The target is Immunity protein 26 from Acinetobacter.

Target sequence: MAINKRIKRKEGDITLIKLSNNSFCYGRVLAAPLFAFYNLNTSQPLLDIDQIIGKNVLFKVWVMKHAITSSRWEIIGNRNLDSNLISFPLFFKQDMFTKEFAIYDSRTSLEISAGYDECKSLERAAVWEPEHIEDRLKDFFEGNANKWVESLKPKL

Starting minibinder sequence: GKKKEAIEKMKETVARFTDPEEKKKAEKAMNETIEIYNKKNPDDDDIDESDYIQLVLHFYFLLQRYLN

Predicted starting complex, target first:
Amino acid sequence: MAINKRIKRKEGDITLIKLSNNSFCYGRVLAAPLFAFYNLNTSQPLLDIDQIIGKNVLFKVWVMKHAITSSRWEIIGNRNLDSNLISFPLFFKQDMFTKEFAIYDSRTSLEISAGYDECKSLERAAVWEPEHIEDRLKDFFEGNANKWVESLKPKL
Amino acid sequence: GKKKEAIEKMKETVARFTDPEEKKKAEKAMNETIEIYNKKNPDDDDIDESDYIQLVLHFYFLLQRYLN
């Protein structure tokens, strides 16, 4: 039986994300399972890495590792991560039974009790499918709300 | 390893549901999470913390969708 060799997830990798034949976005592989996604949407693949990583980051979220290991998102280069990409963002959790909020620090695994107002500006501690990230990016650049983002907001 | 721990955590969560219809939805979310992960990561022997996070927190994402 042939050994199935998969692409390894590597920090600092820049990914090309095809949304359609004429729409492309770009991601950055951070500390597993974190990614950053750039505020850049192009009609053709942009392969100039330094132009890509010079853009602002739109958001950082966790993504299933098969976004990379299945080759869904093409790796187009690698650069060392600067200090603003090494730090771990805070996320929120909301217990599905008690509805109580916590701020989650993924570096330390600490959870600190919190309120709605503290959580509403944070991403939920959730791991996204790459296809749902693609939907989010498409919606953002088309000026539309994204159903995954809406469903993951804190609920009162 | 971490994959087994994640599966046990998901089973623990499912067991907390007392309503039969909600429990069925929770079991569906758990089974789909495991199925998707195994399909996309065949023969995965990676045991780091990210595997636990990927399984458990994706399960919670699906579960919240199915219960809404």

All structures and outcomes here come from a structure prediction model rather than from measurement, and real binding may differ.

The first design changed the binder's Leu57 to Ser, in its third helix. The starting binder could not be placed reliably on the target, so no partners could be assigned to the leucine. Predicted affinity fell, and the start remained the incumbent, the best design so far. Serine has little nonpolar surface and favors a helix less than leucine does, but with the variant's position also uncertain, either explanation is conjecture.

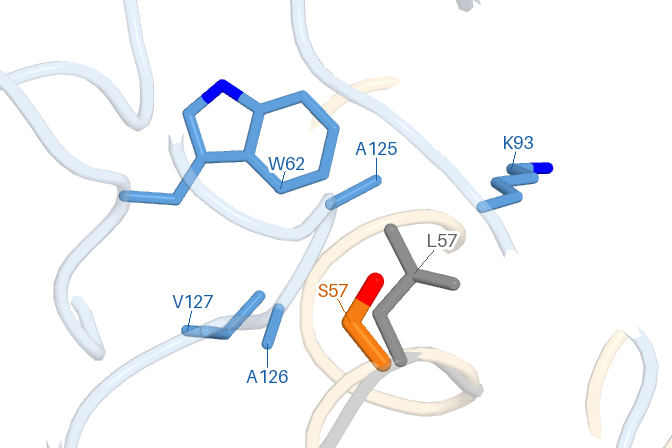
Binder Leu57 to Ser, with the old side chain in gray, the new one in orange, and target residues including Trp62, Lys93 and Val127 in blue. Dashes in these pictures mark polar contacts in a single prediction; the text follows the consensus of the predictions, so the two can differ.

One turn earlier in the same helix, the next design changed Gln54 to Phe, again at a residue with no known partners. It was predicted to bind worse. An amide able to form hydrogen bonds had given way to a bulky nonpolar ring, though no dependable structure showed whether that was the cause.

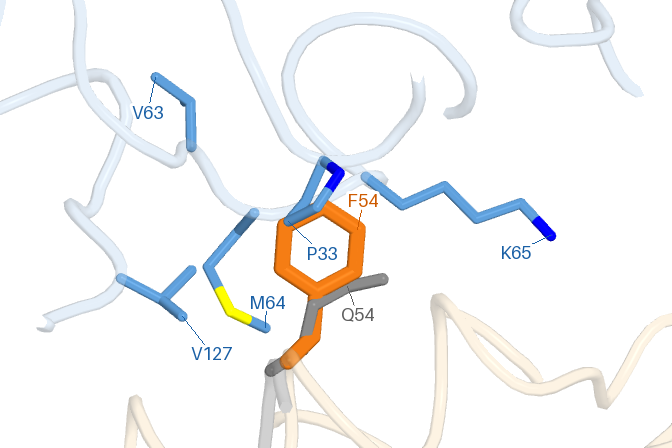
Binder Gln54 to Phe, with target Pro33, Met64, Lys65 and Val127.

Leu57 to Ile altered the shape of that binder side chain while preserving its size and nonpolar character. The modelled interaction got weaker, and the placement stayed unresolved. Isoleucine branches next to the backbone, which may have suited this stretch of helix less well.

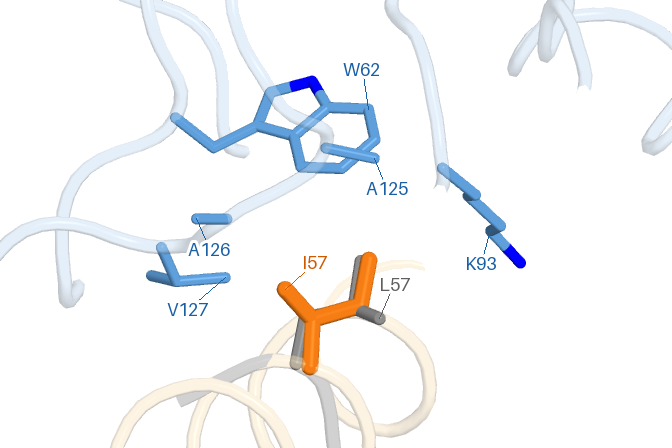
Binder Leu57 to Ile, beside target Trp62, Lys93 and Ala125 through Val127.

In the loop leading into the binder's third helix, Asp46 to Trp exchanged a small acid of undefined contacts for a large aromatic group. Predicted affinity was about the same, and the incumbent stayed. The tryptophan found no lasting partner on the target, so its extra surface probably went unused.

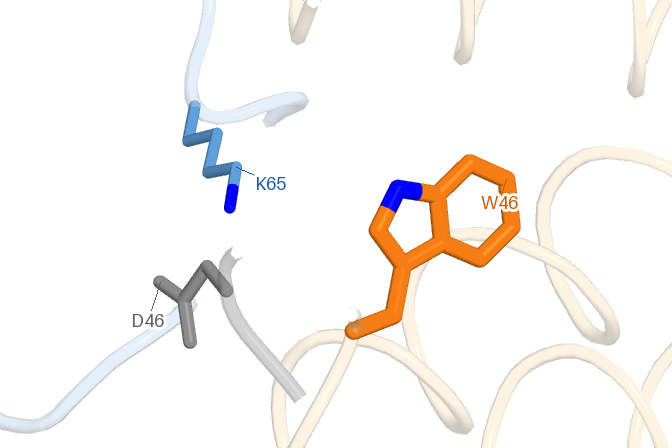
Binder Asp46 to Trp, shown with target Lys65.

Gln54 to Leu put an aliphatic side chain in place of the binder's third-helix amide. The result was a predicted loss, with the complex still poorly defined. Taken with the phenylalanine variant, it suggested that a polar group was useful at this position.

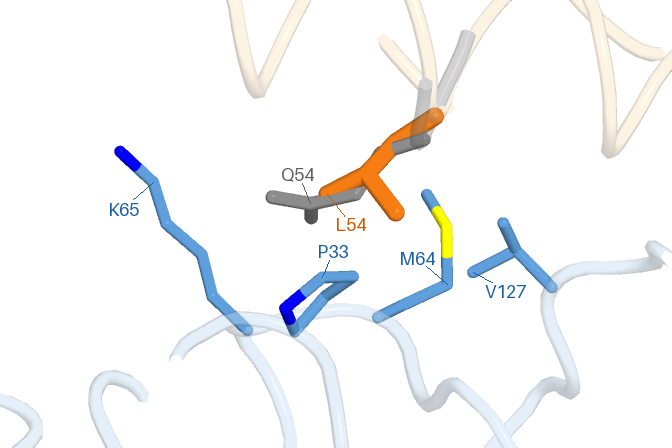
Binder Gln54 to Leu, among target Pro33, Met64, Lys65 and Val127.

Lys40 to Pro replaced a residue of the binder's second helix whose contacts were likewise unknown. The modelled interaction was essentially unchanged, and the replacement was not kept. Proline usually disturbs a helix, but a comparison between two binders that both lacked a settled position said little about what this site tolerates.

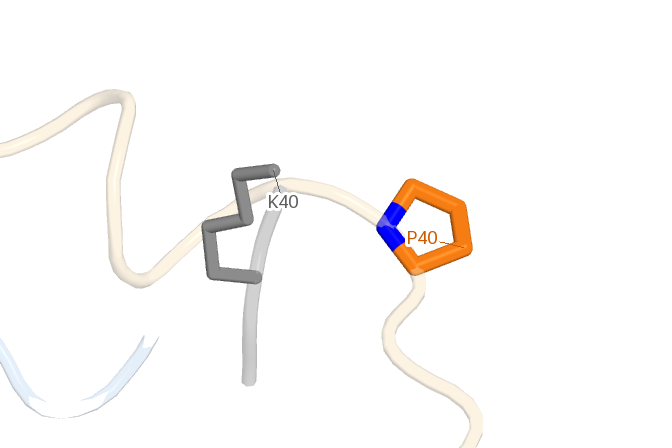
Binder Lys40 to Pro, with the old binder laid onto the new pose and no target residue near enough to draw.

Another design changed Asp44 to Glu, lengthening an acidic binder loop residue that had no assignable partner. It was predicted to bind about as well as the incumbent and was set aside. The charge was conserved, and the binder's location remained in doubt.

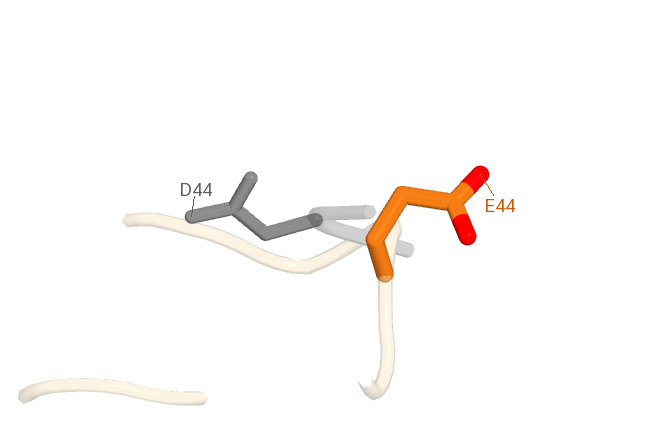
Binder Asp44 to Glu, with the old binder superimposed on the new pose and no target residue within drawing range.

Gln54 to Lys and Phe61 to Arg together placed positive charges at two third-helix positions whose contacts were undetermined. Predicted affinity dropped. No trustworthy arrangement emerged, and the effect of losing the aromatic ring could not be separated from that of losing the amide or adding charge.

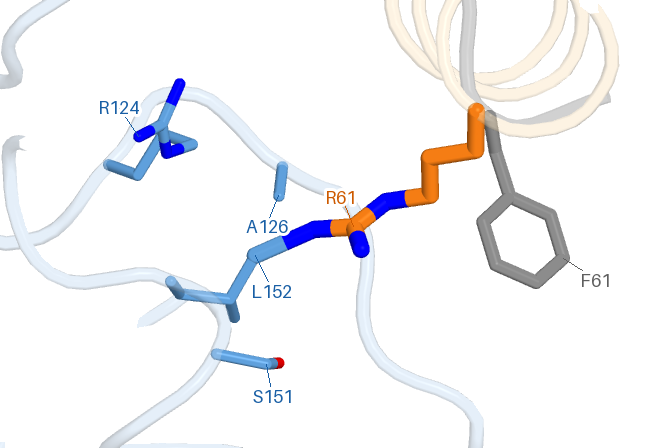
Binder Phe61 to Arg, with the old binder laid onto the new pose, near target Arg124, Ala126, Ser151 and Leu152.

Leu57 to Lys and Phe61 to Asn made polar two nonpolar residues, both without established partners, on one face of the binder's third helix. This design was predicted to bind worse than the start, which remained the incumbent. Removing a hydrophobic patch is a plausible cause, although the model was too uncertain to show it.

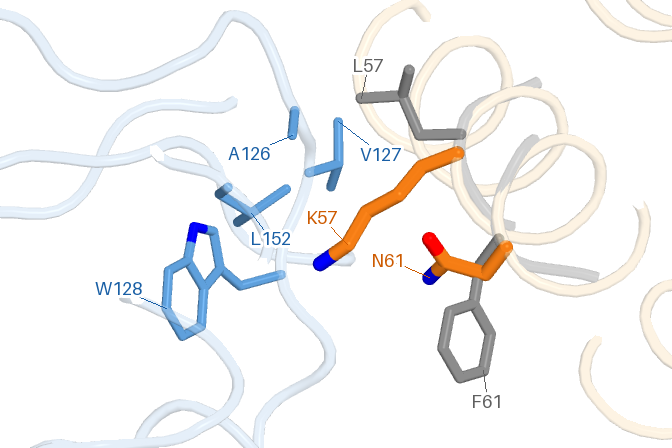
Binder Leu57 to Lys and Phe61 to Asn, with the old binder overlaid on the new pose, beside target Ala126, Val127, Trp128 and Leu152.

Leu63 to Val shortened a side chain farther along that helix, its contacts also unknown. Predicted affinity rose, and this design became the incumbent. The binder now took up a definite position, with its Val63 against Met96 in a target loop. The smaller side chain may have let the helix settle closer to that loop, though there was no reliable earlier structure for comparison.

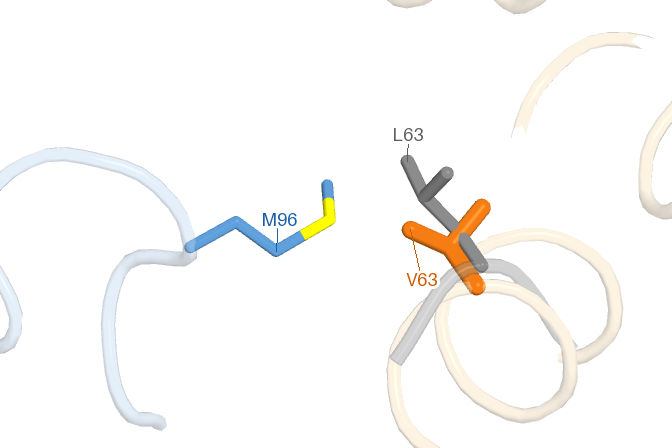
Binder Leu63 to Val, next to target Met96.

On that background, a design combined Lys40 to Tyr with Leu57 to Tyr. The binder's Lys40 had rested against target His66 and formed a salt bridge with target Glu131, while its Leu57 had touched target Trp62 and Val127. The predicted gain was large, and both replacements were carried forward.

Tyr57 retained the leucine's partners and added target Lys93, Ala125 and Ala126. It also formed a hydrogen bond to Lys93, and its backbone bonded to that of Val127. Tyr40 gave up the salt bridge, lay against target His66 and Ser70, and made a backbone hydrogen bond with target Arg6. Elsewhere, binder Thr13 and Phe17 reached target Met96, and binder Ile36 reached target Glu129. Binder Asp51 stopped packing against target Lys65, and binder Gln54 drew away from target Pro33 and Val127. A ring with a polar tip seems well matched to the mixed surroundings of position 57, but neither tyrosine was tested alone, so the credit belongs to the pair.

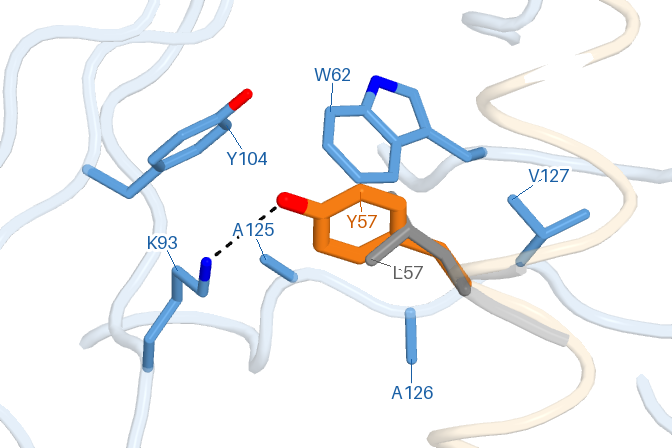
Binder Leu57 to Tyr, with target Trp62, Lys93, Tyr104 and Ala125 through Val127.

Ser50 to Gly removed a small side chain near the beginning of the binder's third helix, where it had met target Ala32 and Pro33. The modelled interaction became much weaker. Glycine kept no consistent contact with the target. Loss of a close fit against that loop, perhaps compounded by glycine's tendency to loosen a helix, could explain why so small a change mattered so much.

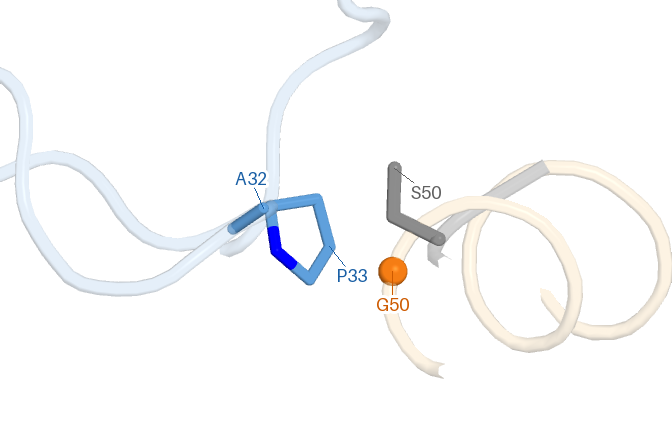
Binder Ser50 to Gly, opposite target Ala32 and Pro33.

Gln54 to Phe was then paired with Tyr57 to Trp. In the incumbent, the glutamine lay against target Met64 and Lys65 and bonded to the latter's backbone, while the tyrosine occupied the site lined by target Trp62, Lys93 and Ala125 through Val127. Predicted affinity fell sharply.

Both new rings still touched the target, Phe54 at Met64 and Val127, and Trp57 at all the tyrosine's partners except Val127, but the hydrogen bonds at both positions were gone. Binder Thr13 and Phe17 also lost target Met96, and binder Ile36 lost target Glu129, although binder Asn41 gained a hydrogen bond to target Lys65. The bulkier pair probably displaced the binder while sacrificing polar bonds.

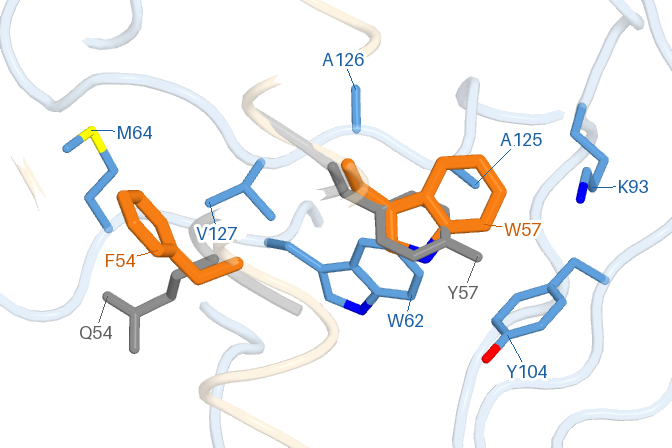
Binder Tyr57 to Trp and Gln54 to Phe, with target Trp62, Met64, Lys93 and Val127.

In the binder's first helix, Arg16 to Lys replaced a residue that leaned on target Phe97. Predicted affinity held level, and the incumbent kept its arginine. Lysine met the same ring, suggesting that either long, positively charged side chain could supply this contact.

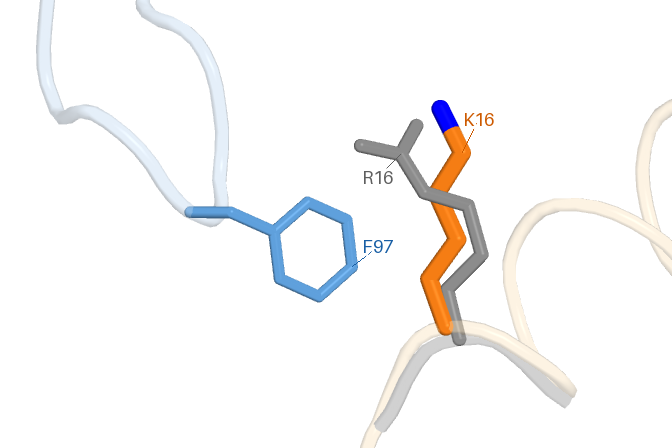
Binder Arg16 to Lys, alongside target Phe97.

Val63 to Lys and Gln64 to Tyr altered neighbors in the binder's third helix. The valine had touched target Met96, and the glutamine had lain against target Arg124 and Leu152, with hydrogen bonds to Arg124 and the backbone of target Ser151. A large predicted loss followed.

Lys63 still reached Met96, and Tyr64 preserved the glutamine's interactions except the bond to Ser151. Binder His58 lost its hydrogen bond to the backbone of target Val127, and binder Thr13 and Ile36 parted from target Phe97 and Glu129, respectively. A new salt bridge from binder Arg16 to target Asp95 and a contact from binder Phe61 to target Val127 evidently did not compensate. A charge beside the methionine, the missing bonds to the target backbone, or both may have been responsible.

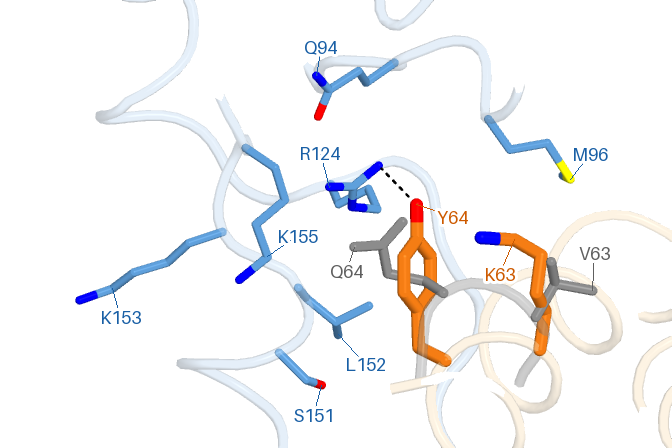
Binder Gln64 to Tyr and Val63 to Lys, with target Met96, Arg124, Ser151 and Leu152.

Gln54 to Asn shortened the binder amide that contacted target Met64 and Lys65. The design was predicted to bind about equally well and was not adopted. Asparagine maintained the Met64 contact and the hydrogen bond to the Lys65 backbone, although packing against Lys65 lapsed, as did a hydrogen bond from binder His58 to target Glu129. Since every design with phenylalanine, leucine or lysine here had fared worse, the amide appeared to matter more than its exact reach.

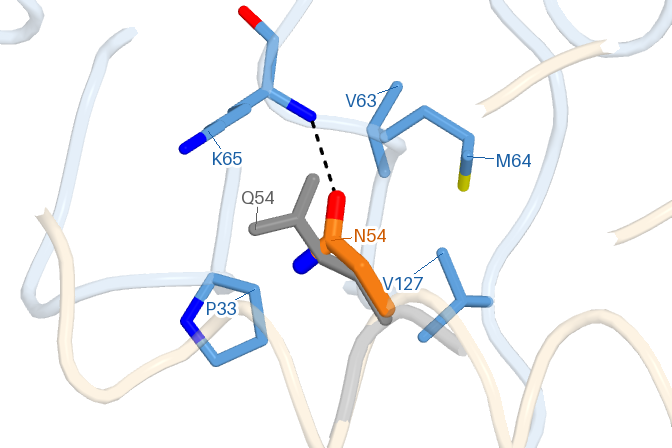
Binder Gln54 to Asn, near target Pro33, Met64, Lys65 and Val127.

Toward the end of the binder's third helix, Arg65 to Val replaced a residue that rested on target Trp148 and lay close to target Lys147. The modelled interaction got stronger, making this design the incumbent. Valine kept the tryptophan contact without bringing a positive charge near the lysine, so relief of repulsion is the likely reason. The hydrogen bond between binder His58 and target Glu129 disappeared here too, suggesting that it was dispensable.

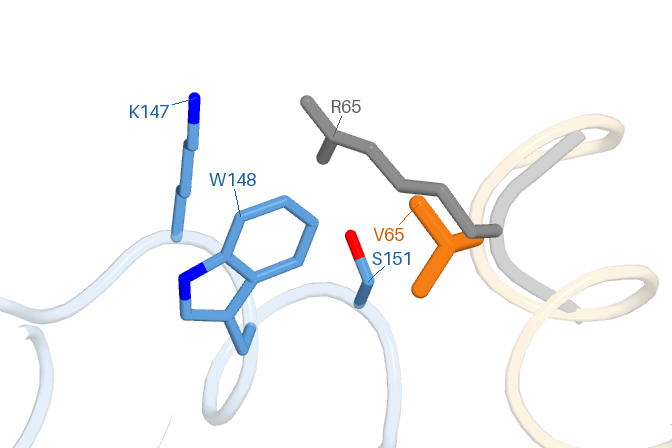
Binder Arg65 to Val, with target Lys147, Trp148 and Ser151.

Tyr37 to Trp enlarged a residue in the binder's second helix that had made no persistent contact with the target. This brought a predicted gain, and the replacement was retained. The indole lay against target Met64 and Lys65, while binder Gln54 regained its contacts with target Pro33 and Val127. The larger ring probably spanned a gap that tyrosine had left, covering the methionine and the nonpolar part of the lysine.

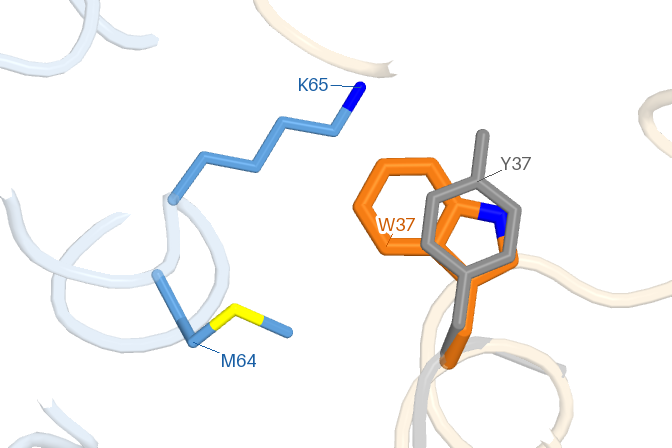
Binder Tyr37 to Trp, beside target Met64 and Lys65.

Phe61 to Tyr added a hydroxyl to a third-helix ring surrounded by target Ala126, Trp128, His132, Trp148 and Leu152. Predicted affinity scarcely moved, and phenylalanine stayed. The tyrosine formed a hydrogen bond to His132 and touched target Val127 but lost Trp148. Meanwhile, binder Asn68 met target Lys155, and binder Ile36 left target Glu129. These exchanges appear to have roughly cancelled.

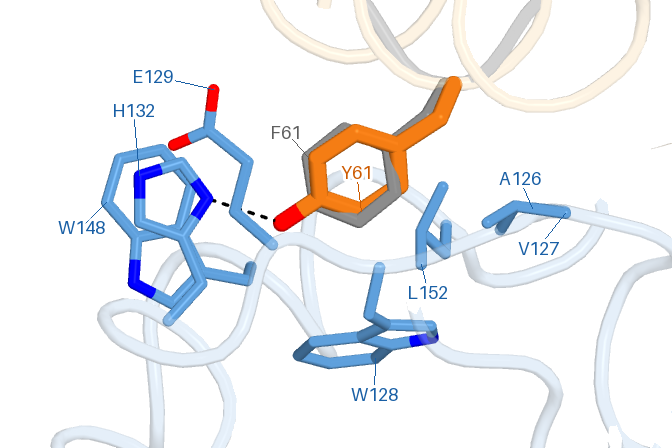
Binder Phe61 to Tyr, among target Ala126, Trp128, His132, Trp148 and Leu152.

The best design overall carried Tyr37 to Trp, Lys40 to Tyr, Leu57 to Tyr, Leu63 to Val and Arg65 to Val. It was predicted to bind far better than the start, and its interface was modelled with confidence.

Final minibinder sequence: GKKKEAIEKMKETVARFTDPEEKKKAEKAMNETIEIWNKYNPDDDDIDESDYIQLVYHFYFLVQVYLN

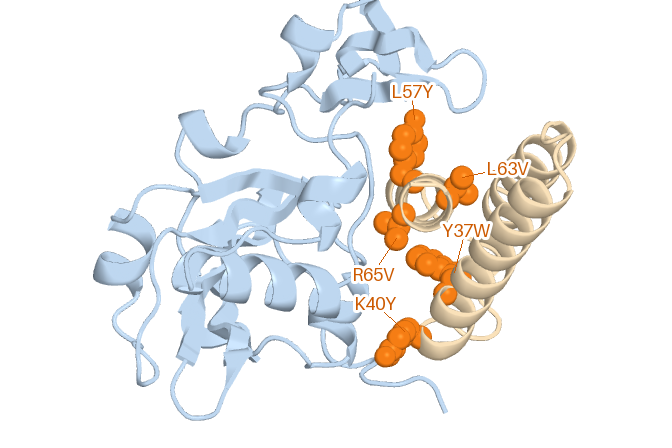
The whole final complex, with the target in pale blue, the binder in pale orange and the side chains that differ from the start as orange spheres.

For this target, the predictions favor a binder whose third helix combines aromatic packing with hydrogen bonds to the target backbone. Tyrosine suits binder position 57, between target Trp62, Lys93 and Ala125 through Val127, and either phenylalanine or tyrosine suits position 61, beside target Trp128, His132 and Leu152. Around these rings, the binder's amide at 54, His58 and Gln64 bond to the backbone of target Lys65, Val127 and Ser151, respectively. Compact residues are favored toward the ends of the helix: serine at 50 against target Ala32, valine at 63 against target Met96, and valine at 65 against target Trp148.

The other helices widen the modelled interface. Binder Trp37 and Tyr40 cover target Met64 through His66 and Ser70, while binder Thr13, Phe17 and either arginine or lysine at 16 gather around target Met96 and Phe97. The predictions disfavor glycine at binder position 50, nonpolar residues at 54, serine or isoleucine at 57, and a positive charge at 65 near target Lys147. On the less direct evidence of paired replacements, they also disfavor lysine at 54, 57 or 63, tryptophan at 57, arginine or asparagine at 61, and tyrosine at 64.